# Side-chain swaps in an antibody Fv modelled against TonB

The target was the energy transducer TonB from a Thermoanaerobaculia bacterium, possibly a single domain of it. The site combined an alanine-rich helix face, hydrophobic strand residues and neighbouring loops.

Target sequence: MARRMKIEGTVELSLLVDETGKVLDVRLDKGVQQNVGINEAATQAARTAKFNPATKDGVRVKMWYRLTIPFRL

Starting Fv: VH: QVQLVQSGAEVKKPGSSVKVSCKASGGSFSFYVISWVRQAPGQGLEWMGGIILISGYTNYAQKFQGRVTITADESTSTAYMELSSLRSEDTAVYYCARSPLINPLRSALDVWGQGTMVTVSS VL: QSVLTQPPSVSGAPGQRVTISCTGGNSNIGAGNSIHWYQQLPGAAPKLLIYGENERPSGVPDRFSGSQSGTSASLAITGLQADDEADYYCQSSDSSGLFFFFGGGTQLTVL

HC and LC denote the binder's heavy and light chains, each numbered sequentially. Structures and binding outcomes alike came from computation, not experiment. Each variant was made from and compared with the baseline, the best design so far, and its swaps were carried forward only where stated.

## HC S to E at position 28 and P to N at position 104

HC S28 in CDR-H1 had no stable contact, while HC P104 in CDR-H3 rested on target Y65. The variant was superior by the score and became the baseline. HC E28 made no lasting contact and HC N104 only grazed target M63 to R66, but the pose shifted, letting HC Y32 hydrogen-bond to the target K50 backbone. Removing proline may have relaxed the loop.

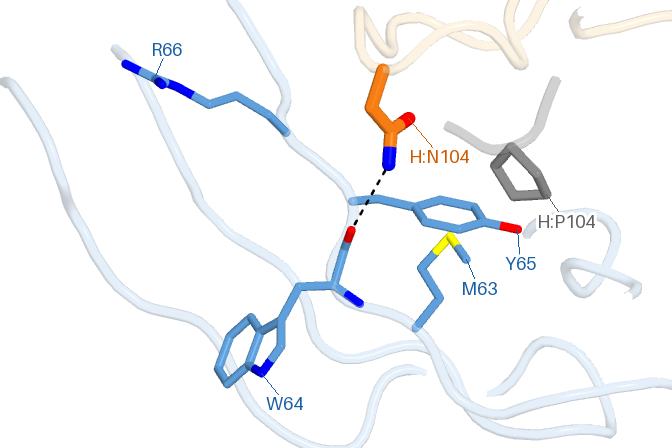
HC P to N at position 104 near target M63 to R66, with the old binder overlaid on the new pose (old side chain gray, new orange, target blue). Dashes in these pictures mark polar contacts in a single prediction; the text counts only contacts that most of the models share.

## HC I to F at position 102; LC N to V at position 33

HC I102 touched target F51, Y65 and L67, whereas LC N33 in CDR-L1 was unengaged. The pair was predicted to impair binding severely. HC F102 kept the same partners and LC V33 found none, but the pose moved and HC Y32 lost its hydrogen bond. The ring was perhaps too bulky.

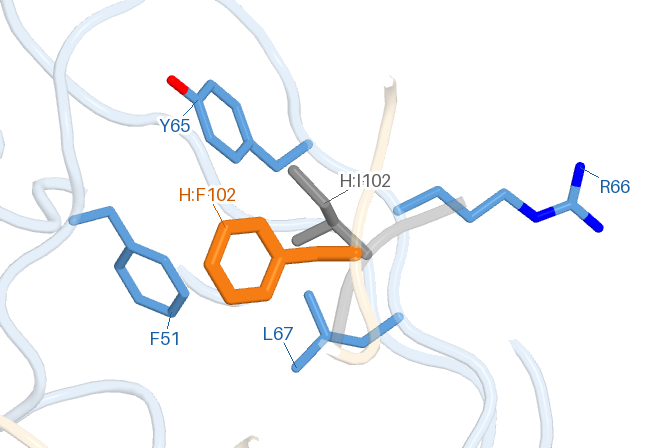
HC I to F at position 102, with target F51 and Y65 to L67.

## HC F to I at position 31; LC S to D at position 96

HC F31 spanned target A45, A46, A49, F51, L67 and I69; LC S96 in CDR-L3 had no partner. These swaps were expected to help and were kept. HC I31 settled between target A42, A45 and A46 on the helix and L67 and I69 on the strand, while LC D96 formed a salt bridge with target R4. In the shifted pose, HC E28 hydrogen-bonded to target T48. Better fit, charge pairing or both could have been responsible.

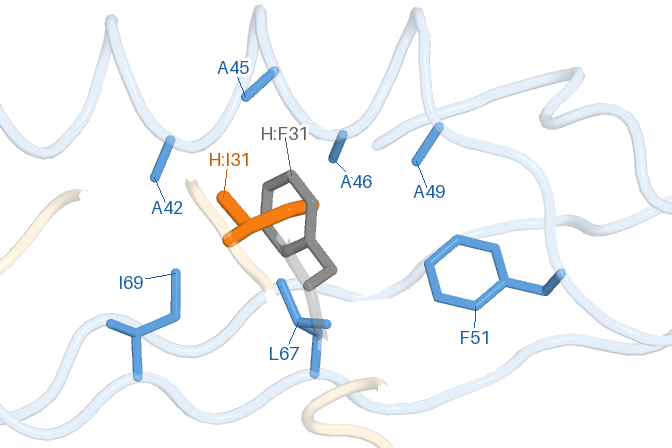
HC F to I at position 31, with target A42, A45, A46, L67 and I69.

## HC E to S at position 28 and I to F at position 31

HC E28 contacted target A45, T48 and A49, and HC I31 lay between helix and strand. Reverting both was far inferior by the score. HC S28 lost those contacts, and although HC F31 regained its original partners, HC I54 left target A41 and I69. LC D96 was still present, suggesting that it could not compensate.

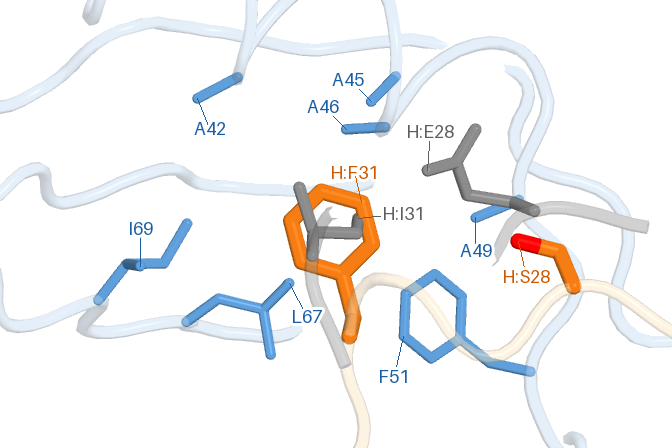
HC E to S at position 28 and I to F at position 31, with target A45, A49 and I69.

## HC Y to I at position 32 and I to L at position 54

HC Y32 touched target A49 and bonded to the K50 backbone; HC I54 in CDR-H2 met target A41, A42 and I69. The change was predicted to be deleterious. HC I32, lacking a hydroxyl, disengaged, and HC L54 touched only target A42 and A45. The missing hydrogen bond plausibly contributed.

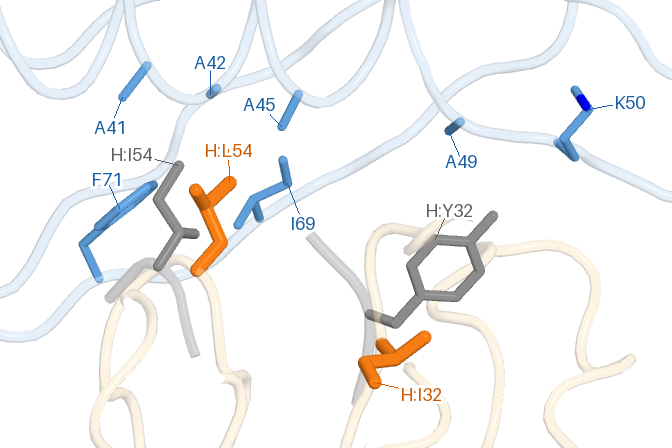
HC Y to I at position 32 and I to L at position 54, with target A42, A49 and K50.

## HC I to F at position 31 and Y to F at position 57

HC I31 bridged helix and strand, while HC Y57 bonded to the target M5 backbone and lay against M5, I7 and P70. The swaps were expected to hurt greatly. The pose shifted, HC F31 reached target A49 and F51, and HC F57 lay along target P70 to R72. Hydrogen bonds to target M5, T48 and K50 disappeared, possibly through both added bulk and the lost hydroxyl.

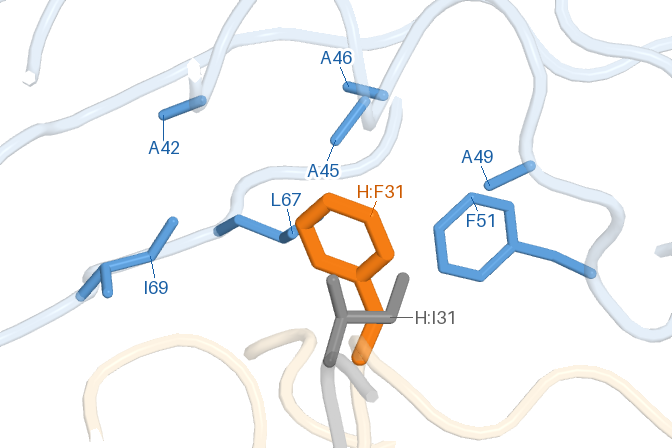
HC I to F at position 31 near target A45, F51 and L67, with the old binder overlaid on the new pose.

## HC L to G at position 105 and S to G at position 107

Neither CDR-H3 residue touched the target consistently. The glycines were predicted to improve binding and entered the baseline. They made no steady contacts themselves, but HC N103 gained packing and backbone hydrogen bonds with target R66, while HC L101 lost its bond to target T68. Added flexibility probably let the loop pair differently with the strand.

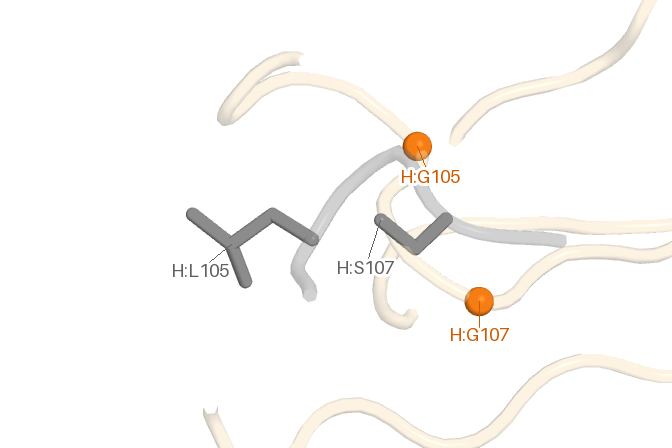
HC L to G at position 105 and S to G at position 107, with the old binder overlaid on the new pose and no target residue in range.

## HC L to F at position 101 and N to W at position 104

HC L101 touched target I69; HC N104 met target Y65 and bonded to the N52 backbone. By the score, this variant was greatly inferior. It could not be placed reliably on the target, so no contacts explained the result.

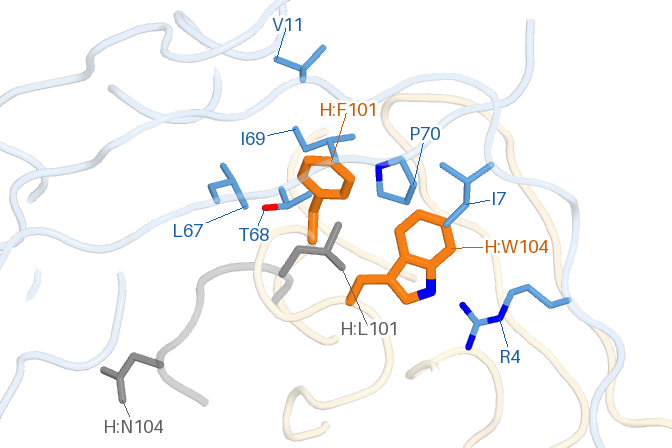
HC L to F at position 101 and N to W at position 104, overlaid on the earlier pose near target L67 to P70.

## HC N to D at position 103; LC D to W at position 96

HC N103 engaged target Y65 and R66, and LC D96 paired with target R4. Binding was predicted to be impaired. HC D103 kept the backbone pairing and bonded to target T68, while LC W96 covered target M5, I7, T10 and T68. The new packing may not have repaid the lost salt bridge.

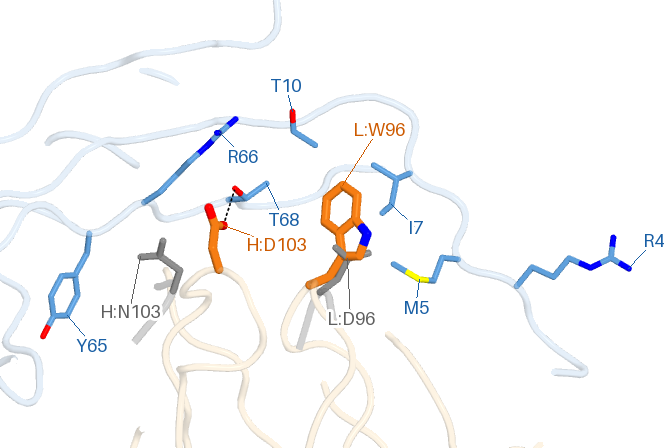
HC N to D at position 103 and LC D to W at position 96, with target R4, R66 and T68.

## HC I to V at position 31 and L to F at position 101

HC I31 contacted target A45, A46, L67 and I69, sharing the last with HC L101. The prediction was strongly deleterious. HC F101 spread over target L67 to P70, but HC V31 retained only target I69. Valine may have been too short to reach the helix, or the ring may have displaced it.

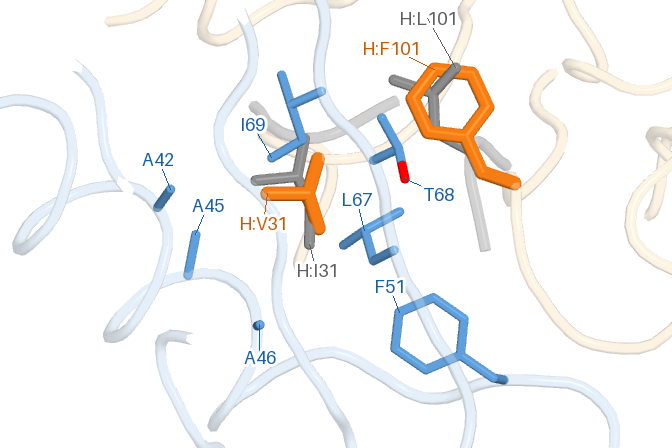
HC I to V at position 31 and L to F at position 101, with target A45, A46 and L67 to I69.

## LC E to N at position 55 and F to L at position 99

LC E55 in CDR-L2 hydrogen-bonded to target T55, and LC F99 lay on target A2, R3 and R4. The swaps were predicted to be neutral. LC N55 merely brushed target T55 and LC L99 kept target A2 and R4, suggesting that neither the bond nor the ring was essential.

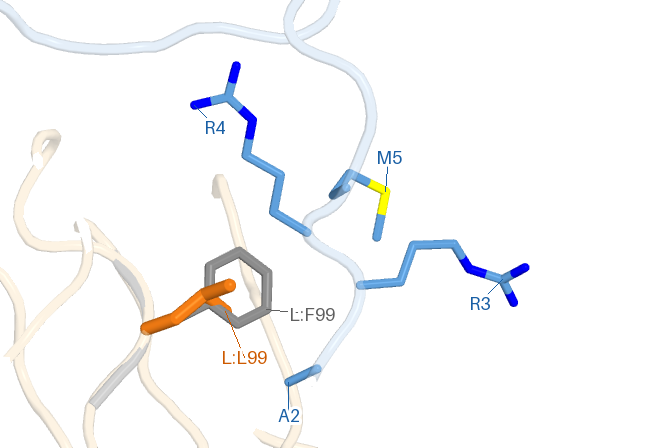
LC F to L at position 99, with target A2 to M5.

## LC F to L at position 99 and F to V at position 100

LC F99 covered target A2 to R4, whereas LC F100 had no regular partner. The variant was about level with the baseline by the score. LC V100 stayed uninvolved and LC L99 touched target R3 and R4, so leucine apparently sufficed.

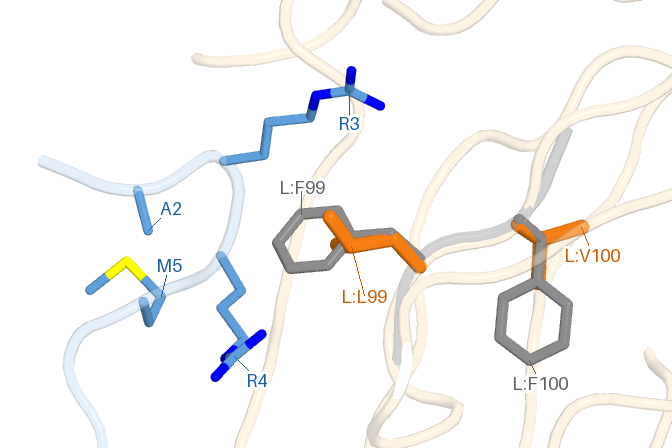
LC F to L at position 99 and F to V at position 100, with target A2 to M5.

## HC I to F at position 31; LC F to H at position 99

HC I31 sat between helix and strand, and LC F99 against target A2 to R4. Together the swaps were expected to hurt badly. LC H99 disengaged, HC F31 added target A49 and F51, and HC E28 lost target A45 and T48. The larger residue at HC position 31 probably disturbed its neighbours.

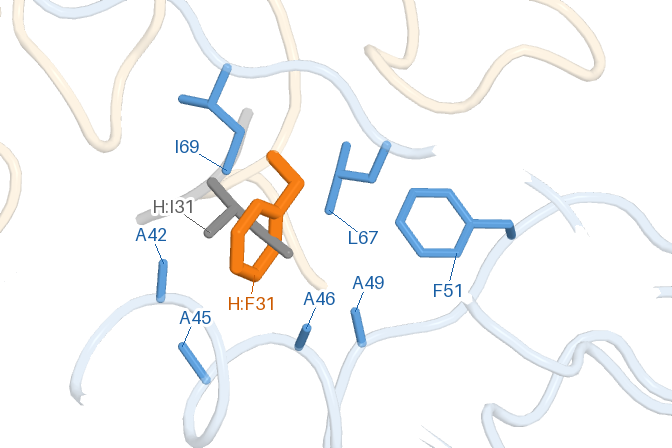
HC I to F at position 31, with target A45, A49 and F51.

## LC S to T at position 93 and F to V at position 100

Both CDR-L3 residues lacked stable target contacts. The predicted effect was neutral. Neither replacement gained a contact, consistent with positions outside the interface.

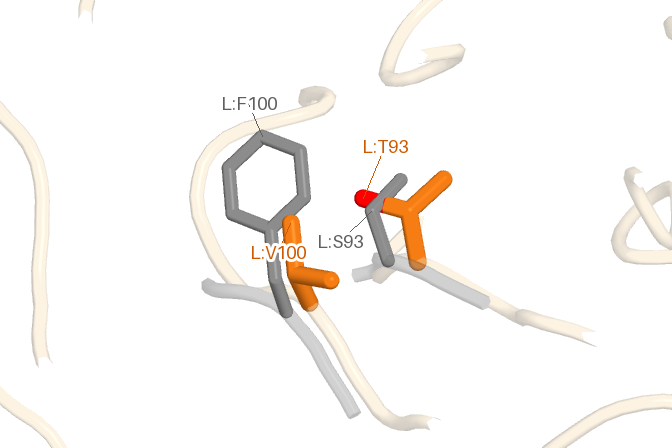
LC S to T at position 93 and F to V at position 100, with no target residue in range.

## HC Y to V at position 32 and L to I at position 101

HC Y32 bonded to the target K50 backbone and touched F51; HC L101 met target I69. This pair was predicted to impair binding sharply. HC I101 added target L67, but HC V32 lost contact, and bonds to the target R3 and M5 backbones vanished. Losing tyrosine was again a likely cause.

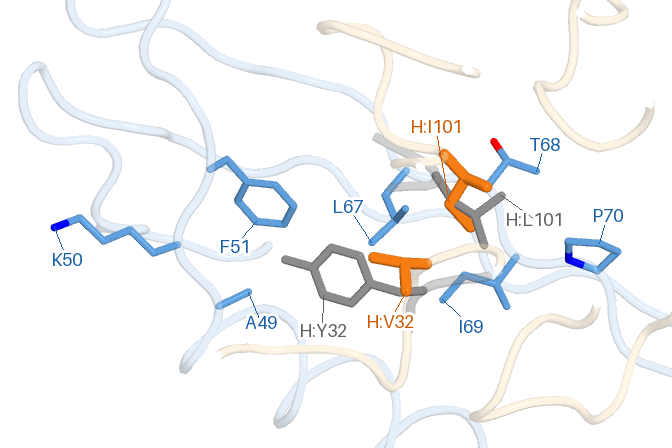
HC Y to V at position 32 and L to I at position 101, with target K50, F51, L67 and I69.

## HC E to Y at position 28 and I to F at position 31

HC E28 held target A45, T48 and A49, beside HC I31 on the helix and strand. The result was far inferior by the score. HC Y28 lay on target A49 and K50 without the T48 bond, HC F31 again reached target F51, and HC I54 left target A41 and A42. The rings seemingly fitted the helix poorly.

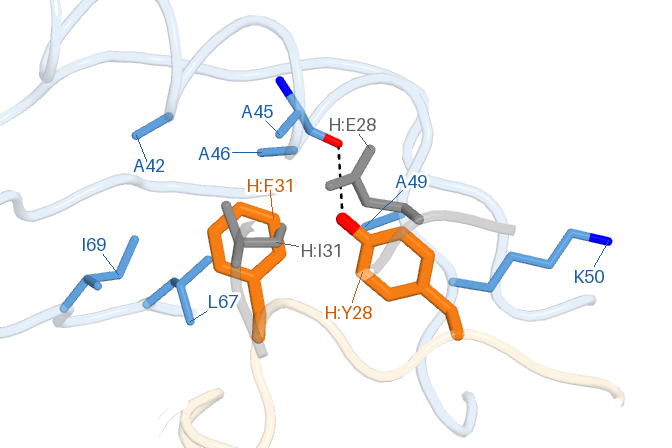
HC E to Y at position 28 and I to F at position 31, with target A45, A49 and K50.

## HC S to W at position 55; LC L to I at position 98

HC S55 bonded to the target P70 backbone and touched F71, while LC L98 rested on target P70. The swaps were predicted to be highly deleterious. HC W55 kept those contacts and added target I38 and I69, but LC I98 disengaged, HC I31 lost target L67 and HC Y32 lost target F51. These losses may have outweighed the extra packing.

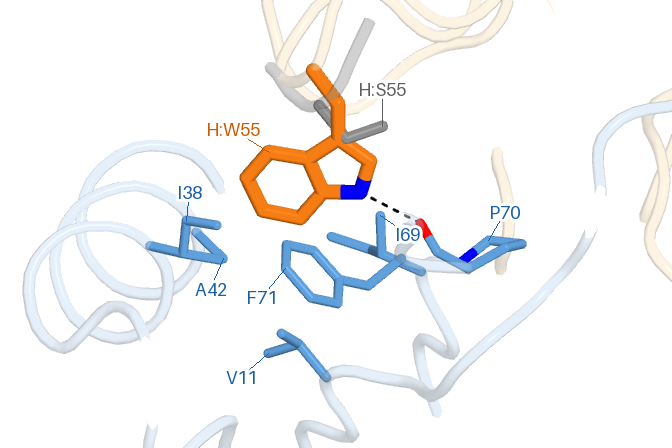
HC S to W at position 55, with target I38 and I69 to F71.

## The final design and what the predictions favored

The best design carried HC E28, I31, N104, G105 and G107 with LC D96. It was far superior to the start by the score, and its interface was predicted with confidence.

Final Fv: VH: QVQLVQSGAEVKKPGSSVKVSCKASGGEFSIYVISWVRQAPGQGLEWMGGIILISGYTNYAQKFQGRVTITADESTSTAYMELSSLRSEDTAVYYCARSPLINNGRGALDVWGQGTMVTVSS VL: QSVLTQPPSVSGAPGQRVTISCTGGNSNIGAGNSIHWYQQLPGAAPKLLIYGENERPSGVPDRFSGSQSGTSASLAITGLQADDEADYYCQSSDSDGLFFFFGGGTQLTVL

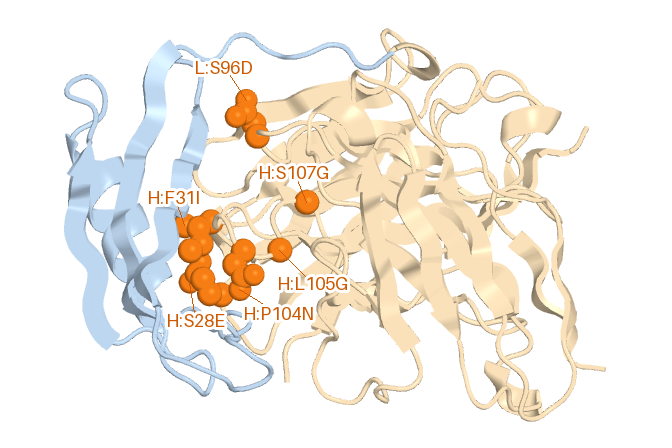
The final complex, with the target pale blue, the binder pale orange and changed side chains as orange spheres.

Because swaps came in pairs, individual roles remained inferences. At the target helix, the predictions favored a medium-sized aliphatic residue, HC I31, reaching across to target L67 and I69. It was flanked by hydrogen-bonding side chains, HC E28 for target T48 and HC Y32 for the target K50 backbone.

Along the strand, they favored aliphatic HC L101 and I102, polar HC N103 and N104 followed by a glycine-rich stretch, and small HC S55 beside target P70. The target's basic N-terminal segment suited an acid, LC D96, opposite target R4, and HC Y57 bonding to the target M5 backbone.

LC positions 55, 93 and 100 tolerated the swaps tried, as LC position 99 did leucine. The predictions disfavored variants that removed either tyrosine or the LC D96 salt bridge, shortened HC I31, or placed aromatic bulk at HC positions 28, 31, 55, 101, 102 or 104, even where the ring gained contacts.